The target was the bacterial acyl-coenzyme A thioesterase PaaI. The site lay across several β-strands and an adjoining loop, a surface mixing small aliphatic, threonine and charged side chains. The binder was a nanobody, numbered sequentially along its chain rather than by an antibody convention.

Target sequence: MDPNAAHQMFEADEASRALGIELVEAADGHAVARMKITSAMVNGHDIAHGGYLFLLADTTFACACNSHGPVTVAAGAEIDFVASARLGDELTATAAERTRYGRNGIYDVTVCRADGAVIAEFRGRSRVIGQKDKS

Starting nanobody: QVQLVESGGGLVQPGGSLRLSCVASGFTSGPIYMNWFRQAPGKEREFVAGVLLPVNILYYADSVKGRFTVSRDDAKNTVYLQMNSLKPEDTGVYYCKRQYVVLHDELWGQGTQVTVSS

Predicted starting complex, target first:
Amino acid sequence: MDPNAAHQMFEADEASRALGIELVEAADGHAVARMKITSAMVNGHDIAHGGYLFLLADTTFACACNSHGPVTVAAGAEIDFVASARLGDELTATAAERTRYGRNGIYDVTVCRADGAVIAEFRGRSRVIGQKDKS
Amino acid sequence: QVQLVESGGGLVQPGGSLRLSCVASGFTSGPIYMNWFRQAPGKEREFVAGVLLPVNILYYADSVKGRFTVSRDDAKNTVYLQMNSLKPEDTGVYYCKRQYVVLHDELWGQGTQVTVSS
């Protein structure tokens, strides 16, 4: 029972915040985050490198699985790049819990542009390794 | 049968205002984009503005920022596009589009004509 665990984790996540990733919501196994594609993220054709898309999806997945409170880490992940993201695109990642079983969880993240076009599909597999202490 | 019904189009002078409505029926659950697109004669359909529900993230094309506003009335399952300071280049058929994020299911309305002319 720690409804702020994912937000606390994100506040300490300098890697995600350095890219301008903003956490919009994280609760009950879901999360929403957004990121704008900057000139530092694109190749010579103004197309975003997939690693930035992966990090956005991964951070959103981490917030979703940690929204339950216990300390939870990624055990595996996969991504499909459906369409290119370009310089200036405003991306939104939406993570949804598919299932939890024992210490494990499965989460899907969809990354979209503002117009709803799907940029990437991501699946993360989570594993609980601890619980947040209340003092 | 799920339908999107647009209304509020019409003829208006430059500098005028119109408010478009999009009523969505027969649907629940999940993150949804409710977006407005427009298409001028001989041109490609282009994104105008929209909202990601239920988190209520609003998006605007650069060409309409500061002039158009998206809002909603959850009780009526309606999304609005308030269009102020209209210009002749805003002329076109305006379409409401609903897209579920998870299911990738999209639905288009039939469109409503907006004409801005002196």
């Amino acid at each position: 029972m720690d409804p702020n665990a994912a937000h606390q984790m994100f506040e300490a996540d300098e890697a995600s915040r350095a890219l301008g990733i903003e956490l919009v919501e994280a609760a009950d196994g879901h999360a929403v985050a957004r990121m704008k594609i900057t000139s530092a993220m694109v190749n010579g054709h103004d197309i975003a490198h997939g690693g930035y898309l992966f990090l956005l999806a991964d951070t959103t997945f981490a917030c979703a699985c940690n929204s339950h409170g216990p300390v939870t880490v990624a055990a595996g992940a996969e991504i499909d790049f459906v369409a290119s993201a370009r310089l200036g695109d405003e991306l939104t990642a939406t993570a949804a819990e598919r299932t939890r079983y024992g210490r494990n969880g499965i989460y899907d993240v969809t990354v979209c542009r503002a117009d709803g076009a799907v940029i990437a599909e991501f699946r993360g597999r989570s594993r609980v390794i601890g619980q947040k202490d209340k003092s | 049968q799920v339908q999107l019904v647009e209304s509020g189009g019409g003829l208006v002078q430059p500098g005028g205002s119109l408010r478009l409505s999009c009523v969505a029926s027969g649907f629940t659950s999940g993150p949804i984009y409710m977006n407005w697109f427009r298409q001028a004669p001989g041109k490609e359909r282009e994104f105008v503005a929209g909202v990601l529900l239920p988190v209520n993230i609003l998006y605007y094309a650069d060409s309409v920022k500061g002039r158009f506003t998206v809002s909603r009335d959850d009780a009526k399952n309606t999304v609005y596009l308030q269009m102020n300071s209209l210009k002749p280049e805003d002329t076109g058929v305006y379409y409401c589009k609903r897209q579920y994020v998870v299911l990738h299911d999209e639905l288009w309305g039939q469109g409503t004509q907006v004409t801005v002319s002196s």

All structures and binding changes were computed from predicted interfaces, and none was measured. Each variant was compared with the parent sequence, meaning the best design up to that point. Mutations always refer to the nanobody.

## Variant 1: position 57

Ile57Thr came out behind in the prediction. In the parent, this CDR2 isoleucine rested against target Val24. The variant could not be placed reliably, so its contacts were unknown, but a smaller, polar side chain plausibly suited that hydrophobic partner less well.

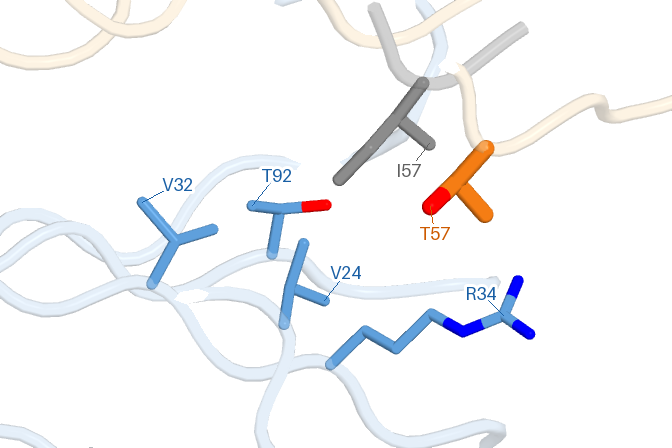
Ile57Thr near target Val24, Val32, Arg34 and Thr92, with the old side chain gray, the new one orange and target residues blue. Dashes in these pictures mark polar contacts in a single prediction; the text follows the consensus of the predictions, so the two can differ.

## Variant 2: position 57

Ile57Val also underperformed in silico and yielded no dependable binding geometry. Valine is hydrophobic but one carbon shorter than isoleucine. Taken with the threonine result, this suggested that reach toward target Val24 mattered, beyond nonpolar character alone.

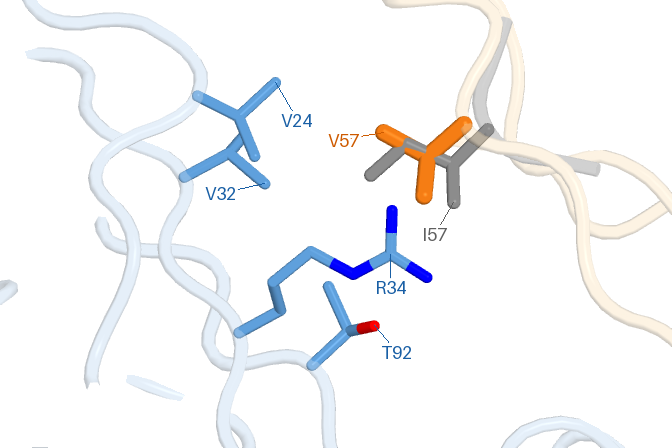
Ile57Val near target Val24, Val32, Arg34 and Thr92.

## Variant 3: position 31

Pro31Tyr was favored by the calculation and was carried forward. The CDR1 proline had packed only against target Thr94. Tyrosine kept that contact, extended to His30 and Val32, and hydrogen-bonded to Glu25. Its ring probably covered more of the strand surface while presenting a hydroxyl to the acidic side chain.

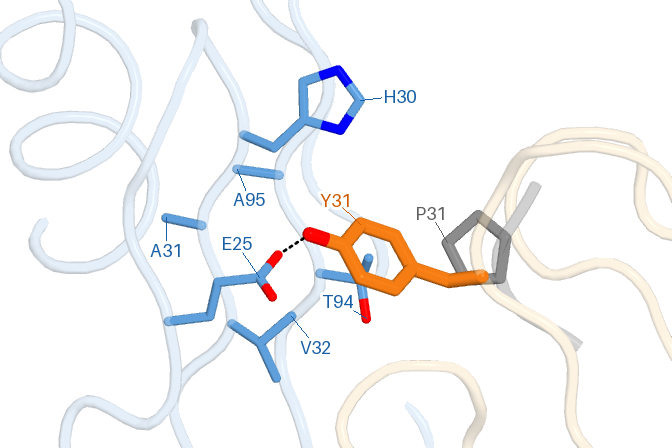
Pro31Tyr near target Glu25, His30, Val32 and Thr94.

## Variant 4: position 31

Tyr31Asn came out far behind in the prediction, with no trustworthy placement on the target. Asparagine can form hydrogen bonds, but it likely lacked both the length to reach target Glu25 and the surface to cover His30, Val32 and Thr94.

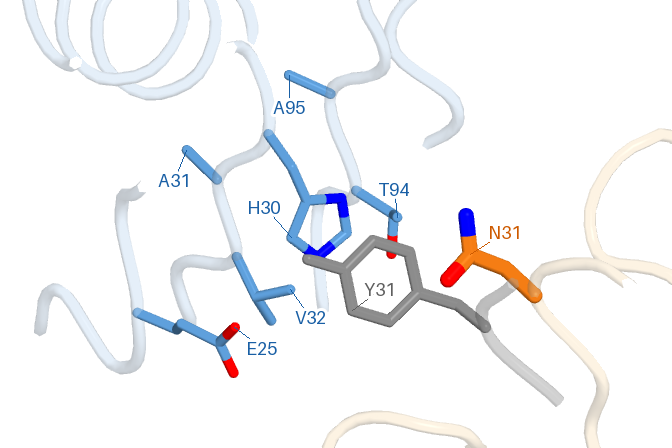
Tyr31Asn near target Glu25, His30, Val32 and Thr94.

## Variant 5: positions 31, 33, 52 and 101

Tyr31Phe + Tyr33Ile + Leu52Phe + Val101Tyr was strongly disfavored by the calculation, and its binding mode was unresolved. The set removed the hydroxyl that bonded to target Glu25 and the ring lying on Cys112 and Gly116. It also added bulk beside target Thr92, Thr94 and Thr110. Lost interactions or crowding could have contributed, but no single mutation could be blamed.

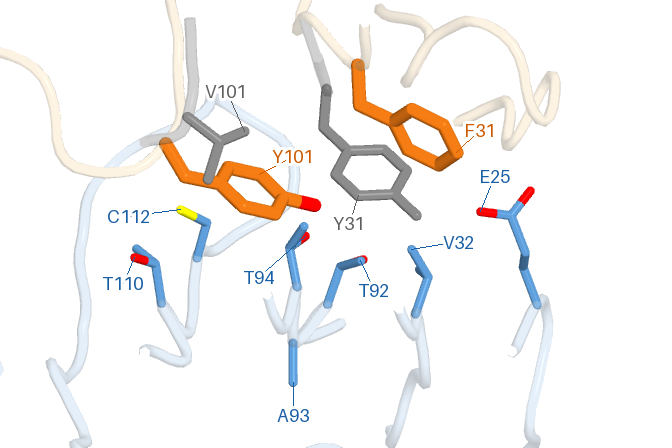
Tyr31Phe and Val101Tyr, laid onto the earlier design's pose, near target Glu25, Val32, Thr94, Thr110 and Cys112.

## Variant 6: position 101

Val101Gly was expected to hurt binding severely, and no reliable complex emerged. The CDR3 valine had packed against target Thr110. Glycine offers no side chain for that contact and makes a backbone more flexible, either of which might have explained the drop.

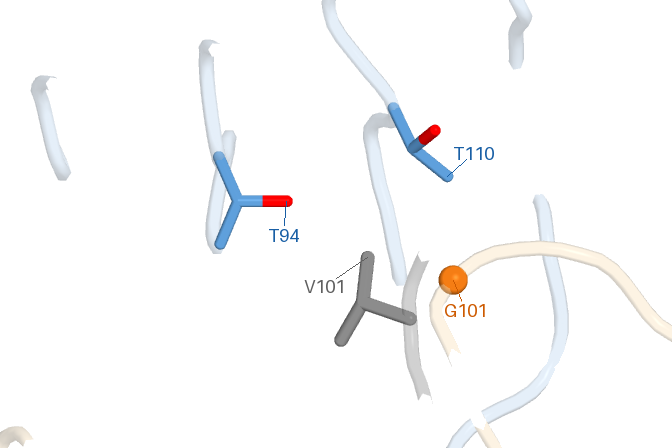
Val101Gly near target Thr94 and Thr110.

## Variant 7: position 100

Tyr100Asn outperformed the parent in silico and was adopted. Neither residue at this CDR3 position made a persistent contact with the target, so the contacts did not explain the gain.

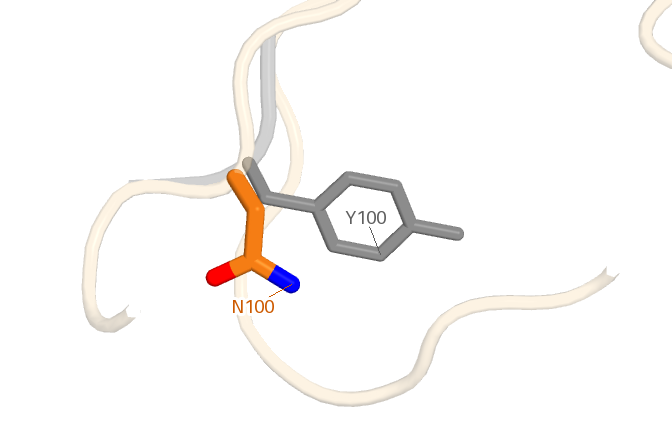
Tyr100Asn, with no target residue close enough to be drawn.

## Variant 8: position 99

The calculation disfavored Gln99Val. The CDR3 glutamine had lain against target Gly116 and hydrogen-bonded to its backbone, whereas valine only grazed that residue. Glycine leaves its main chain accessible, which probably suited a long polar side chain better than a short nonpolar one.

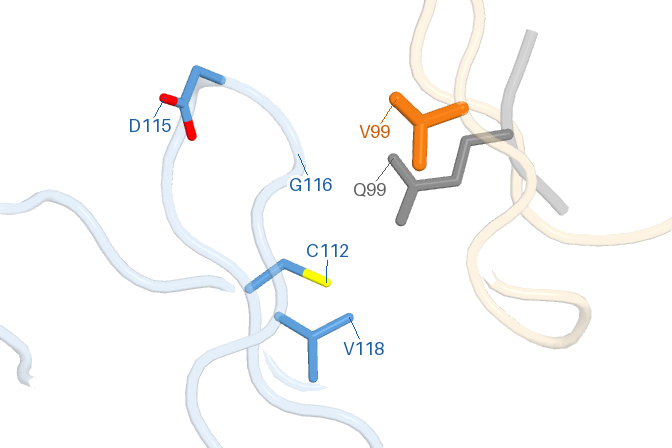
Gln99Val near target Cys112, Asp115, Gly116 and Val118.

## Variant 9: position 31

Tyr31Ile underperformed in silico. Isoleucine retained packing on target Thr94 but lost His30, Val32 and the hydrogen bond to Glu25. Elsewhere, nanobody Tyr33 and Asn35 gained hydrogen bonds to the backbone of target Arg113 and Ala114, respectively, and nanobody Leu52 settled against target Thr92. These gains apparently did not make up for the missing tyrosine.

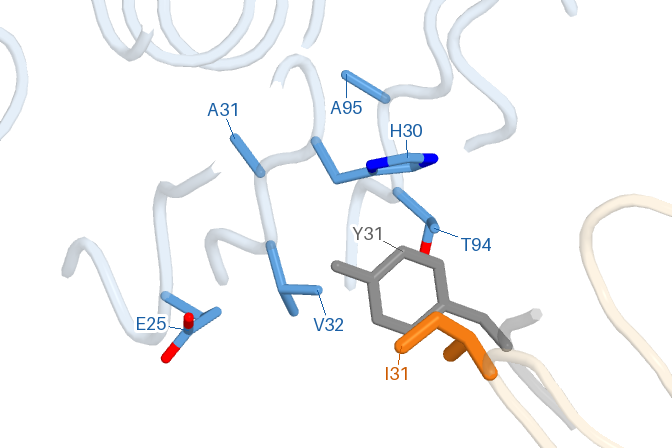
Tyr31Ile near target Glu25, His30, Val32 and Thr94.

## Variant 10: positions 29, 31, 100 and 102

Ser29Lys + Tyr31Pro + Asn100Tyr + Val102Leu came out behind in the prediction. Positions 29 and 100 had no lasting target contact before or after. Leu102 packed on target Ala96 more fully than valine had, while Pro31 kept only Thr94. Reversing two previously favored mutations was a plausible cause, although the individual effects were not separated.

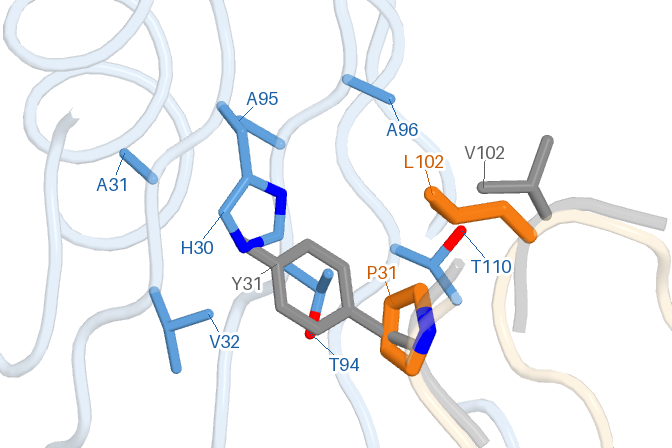
Tyr31Pro and Val102Leu near target His30, Val32, Thr94, Ala96 and Thr110.

## Variant 11: position 104

His104Lys was expected to help binding and entered the parent sequence. The CDR3 histidine had only brushed target Thr110 and Glu121. Lysine hydrogen-bonded to Thr110 and formed a salt bridge with Glu121. Its longer, flexible and dependably positive side chain was likely a better match for the carboxylate.

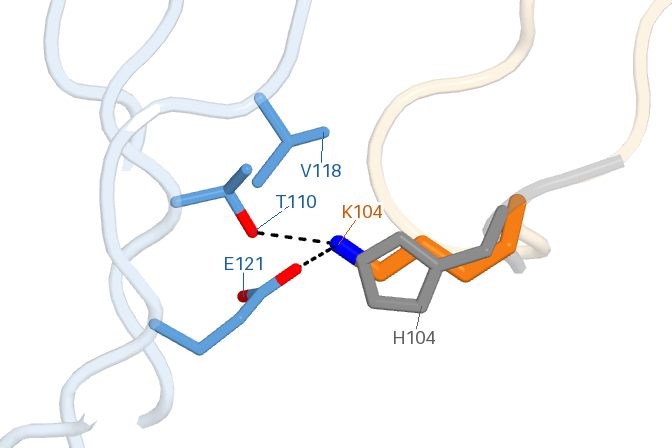
His104Lys near target Thr110, Val118 and Glu121.

## Variant 12: position 33

Tyr33Ile came out about level in the prediction and was not kept. The CDR1 tyrosine had packed on target Cys112 and Gly116, and isoleucine retained only Cys112. Nanobody Asn35 gained a hydrogen bond to the backbone of target Ala114, possibly offsetting the loss. An aromatic ring appeared dispensable here.

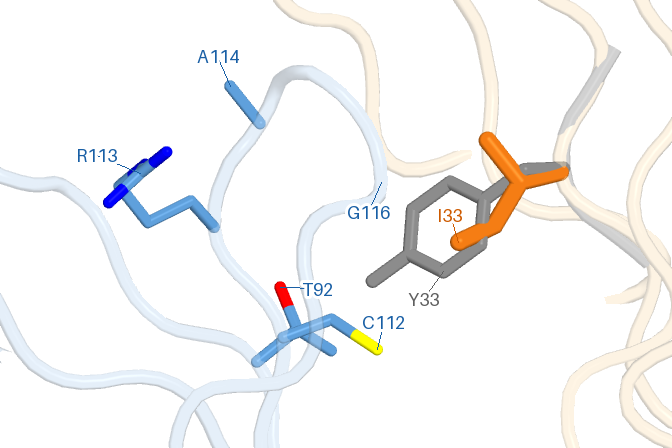
Tyr33Ile near target Thr92, Cys112, Arg113, Ala114 and Gly116.

## Variant 13: position 32

Ile32Thr made little difference in silico, and the parent was retained. Neither side chain at this CDR1 position engaged the target consistently, in keeping with the neutral result.

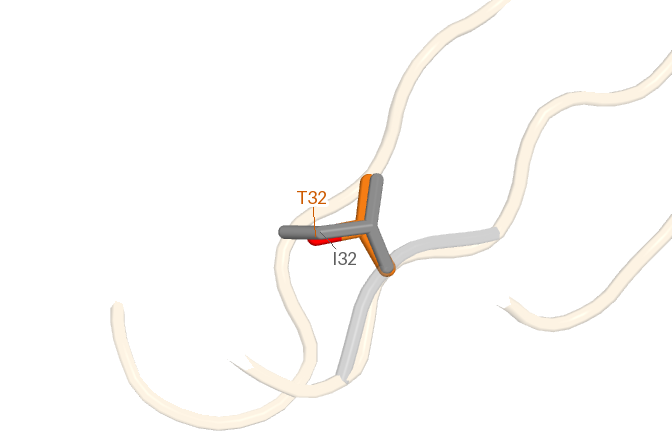
Ile32Thr, with no target residue close enough to be drawn.

## Variant 14: positions 32, 100, 102 and 105

Ile32Thr + Asn100His + Val102Glu + Asp105Val came out ahead in the prediction and became the parent sequence. In CDR3, Val102 had made only glancing contact with target Ala96 and Arg98. Glutamate packed on Ala96 and formed a salt bridge with Arg98, while the other mutated positions remained without stable target contacts. The charge pair was a plausible contributor, but it was never tested alone. Only Ile32Thr had been isolated, with little effect.

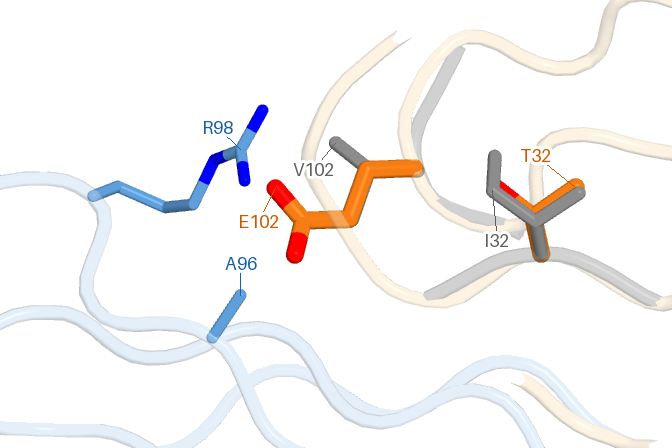
Val102Glu and Ile32Thr, shown with target Ala96 and Arg98.

## Variant 15: position 52

Leu52Asn underperformed by a wide margin in silico. The CDR2 leucine had lightly touched target Thr92 and Thr94, and asparagine skimmed only Thr92. Nanobody Ile57 lost its packing on target Arg34, although nanobody Asn35 gained a hydrogen bond to the backbone of target Ala114. Leucine's slight direct contacts did not account for so large a penalty, and it may instead have helped position CDR2.

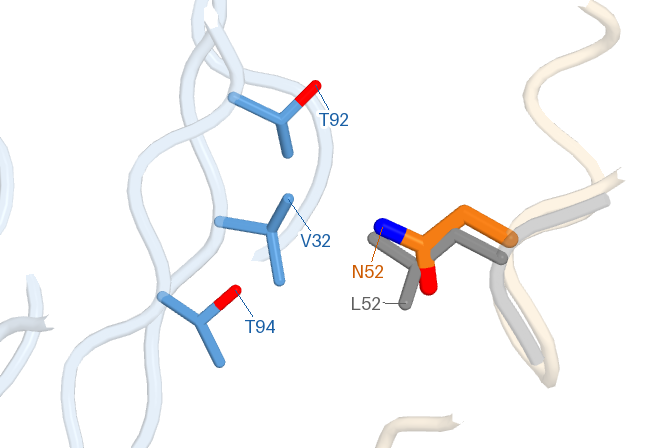
Leu52Asn near target Val32, Thr92 and Thr94.

## Final design

Variant 14 was the best design overall. It differed from the start by Pro31Tyr + Ile32Thr + Tyr100His + Val102Glu + His104Lys + Asp105Val. It came out far ahead of the starting nanobody in the prediction, and its interface was modelled with confidence.

Final nanobody: QVQLVESGGGLVQPGGSLRLSCVASGFTSGYTYMNWFRQAPGKEREFVAGVLLPVNILYYADSVKGRFTVSRDDAKNTVYLQMNSLKPEDTGVYYCKRQHVELKVELWGQGTQVTVSS

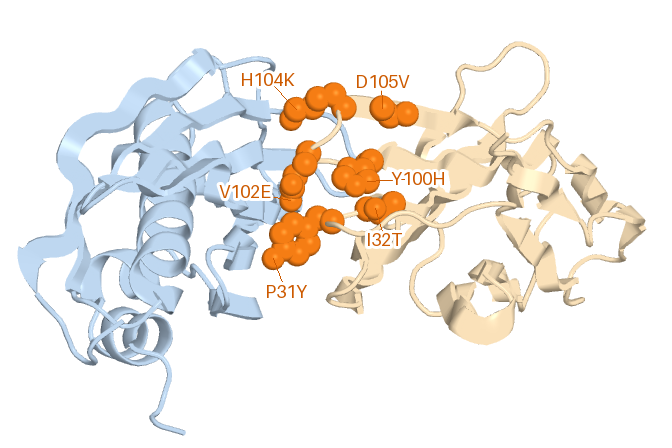
The final complex, with the target pale blue, the nanobody pale orange and side chains that differ from the start as orange spheres.

## What the predictions favored

On the strands, the predictions favored a long aromatic side chain with a polar tip at nanobody position 31. In the final model, this tyrosine covered target His30, Val32 and Thr94 and hydrogen-bonded to Glu25 and His30. They also favored hydrophobic residues of sufficient size: Ile57 against target Val24 and Arg34, Val101 against target Thr110, and Leu52 beside target Thr92 and Thr94. Complementary charges suited the site, with Lys104 facing target Glu121 and, on less direct evidence, Glu102 facing target Arg98.

At the target loop, the calculation preferred Gln99 bonded to the Gly116 backbone, while position 33 accepted tyrosine or isoleucine against target Cys112. Nanobody Asn35, Phe37, Phe47 and Tyr59 also engaged this loop at Ala114 or Asp115. Tyr59 additionally bonded to target Thr92, and Val55 packed on target Val24 and Glu25. These supporting residues were never varied, so their requirements remained untested.

The predictions argued against smaller side chains at positions 31, 57 and 101, a short nonpolar residue at 99, and the polar asparagine at 52, even where new hydrogen bonds appeared elsewhere.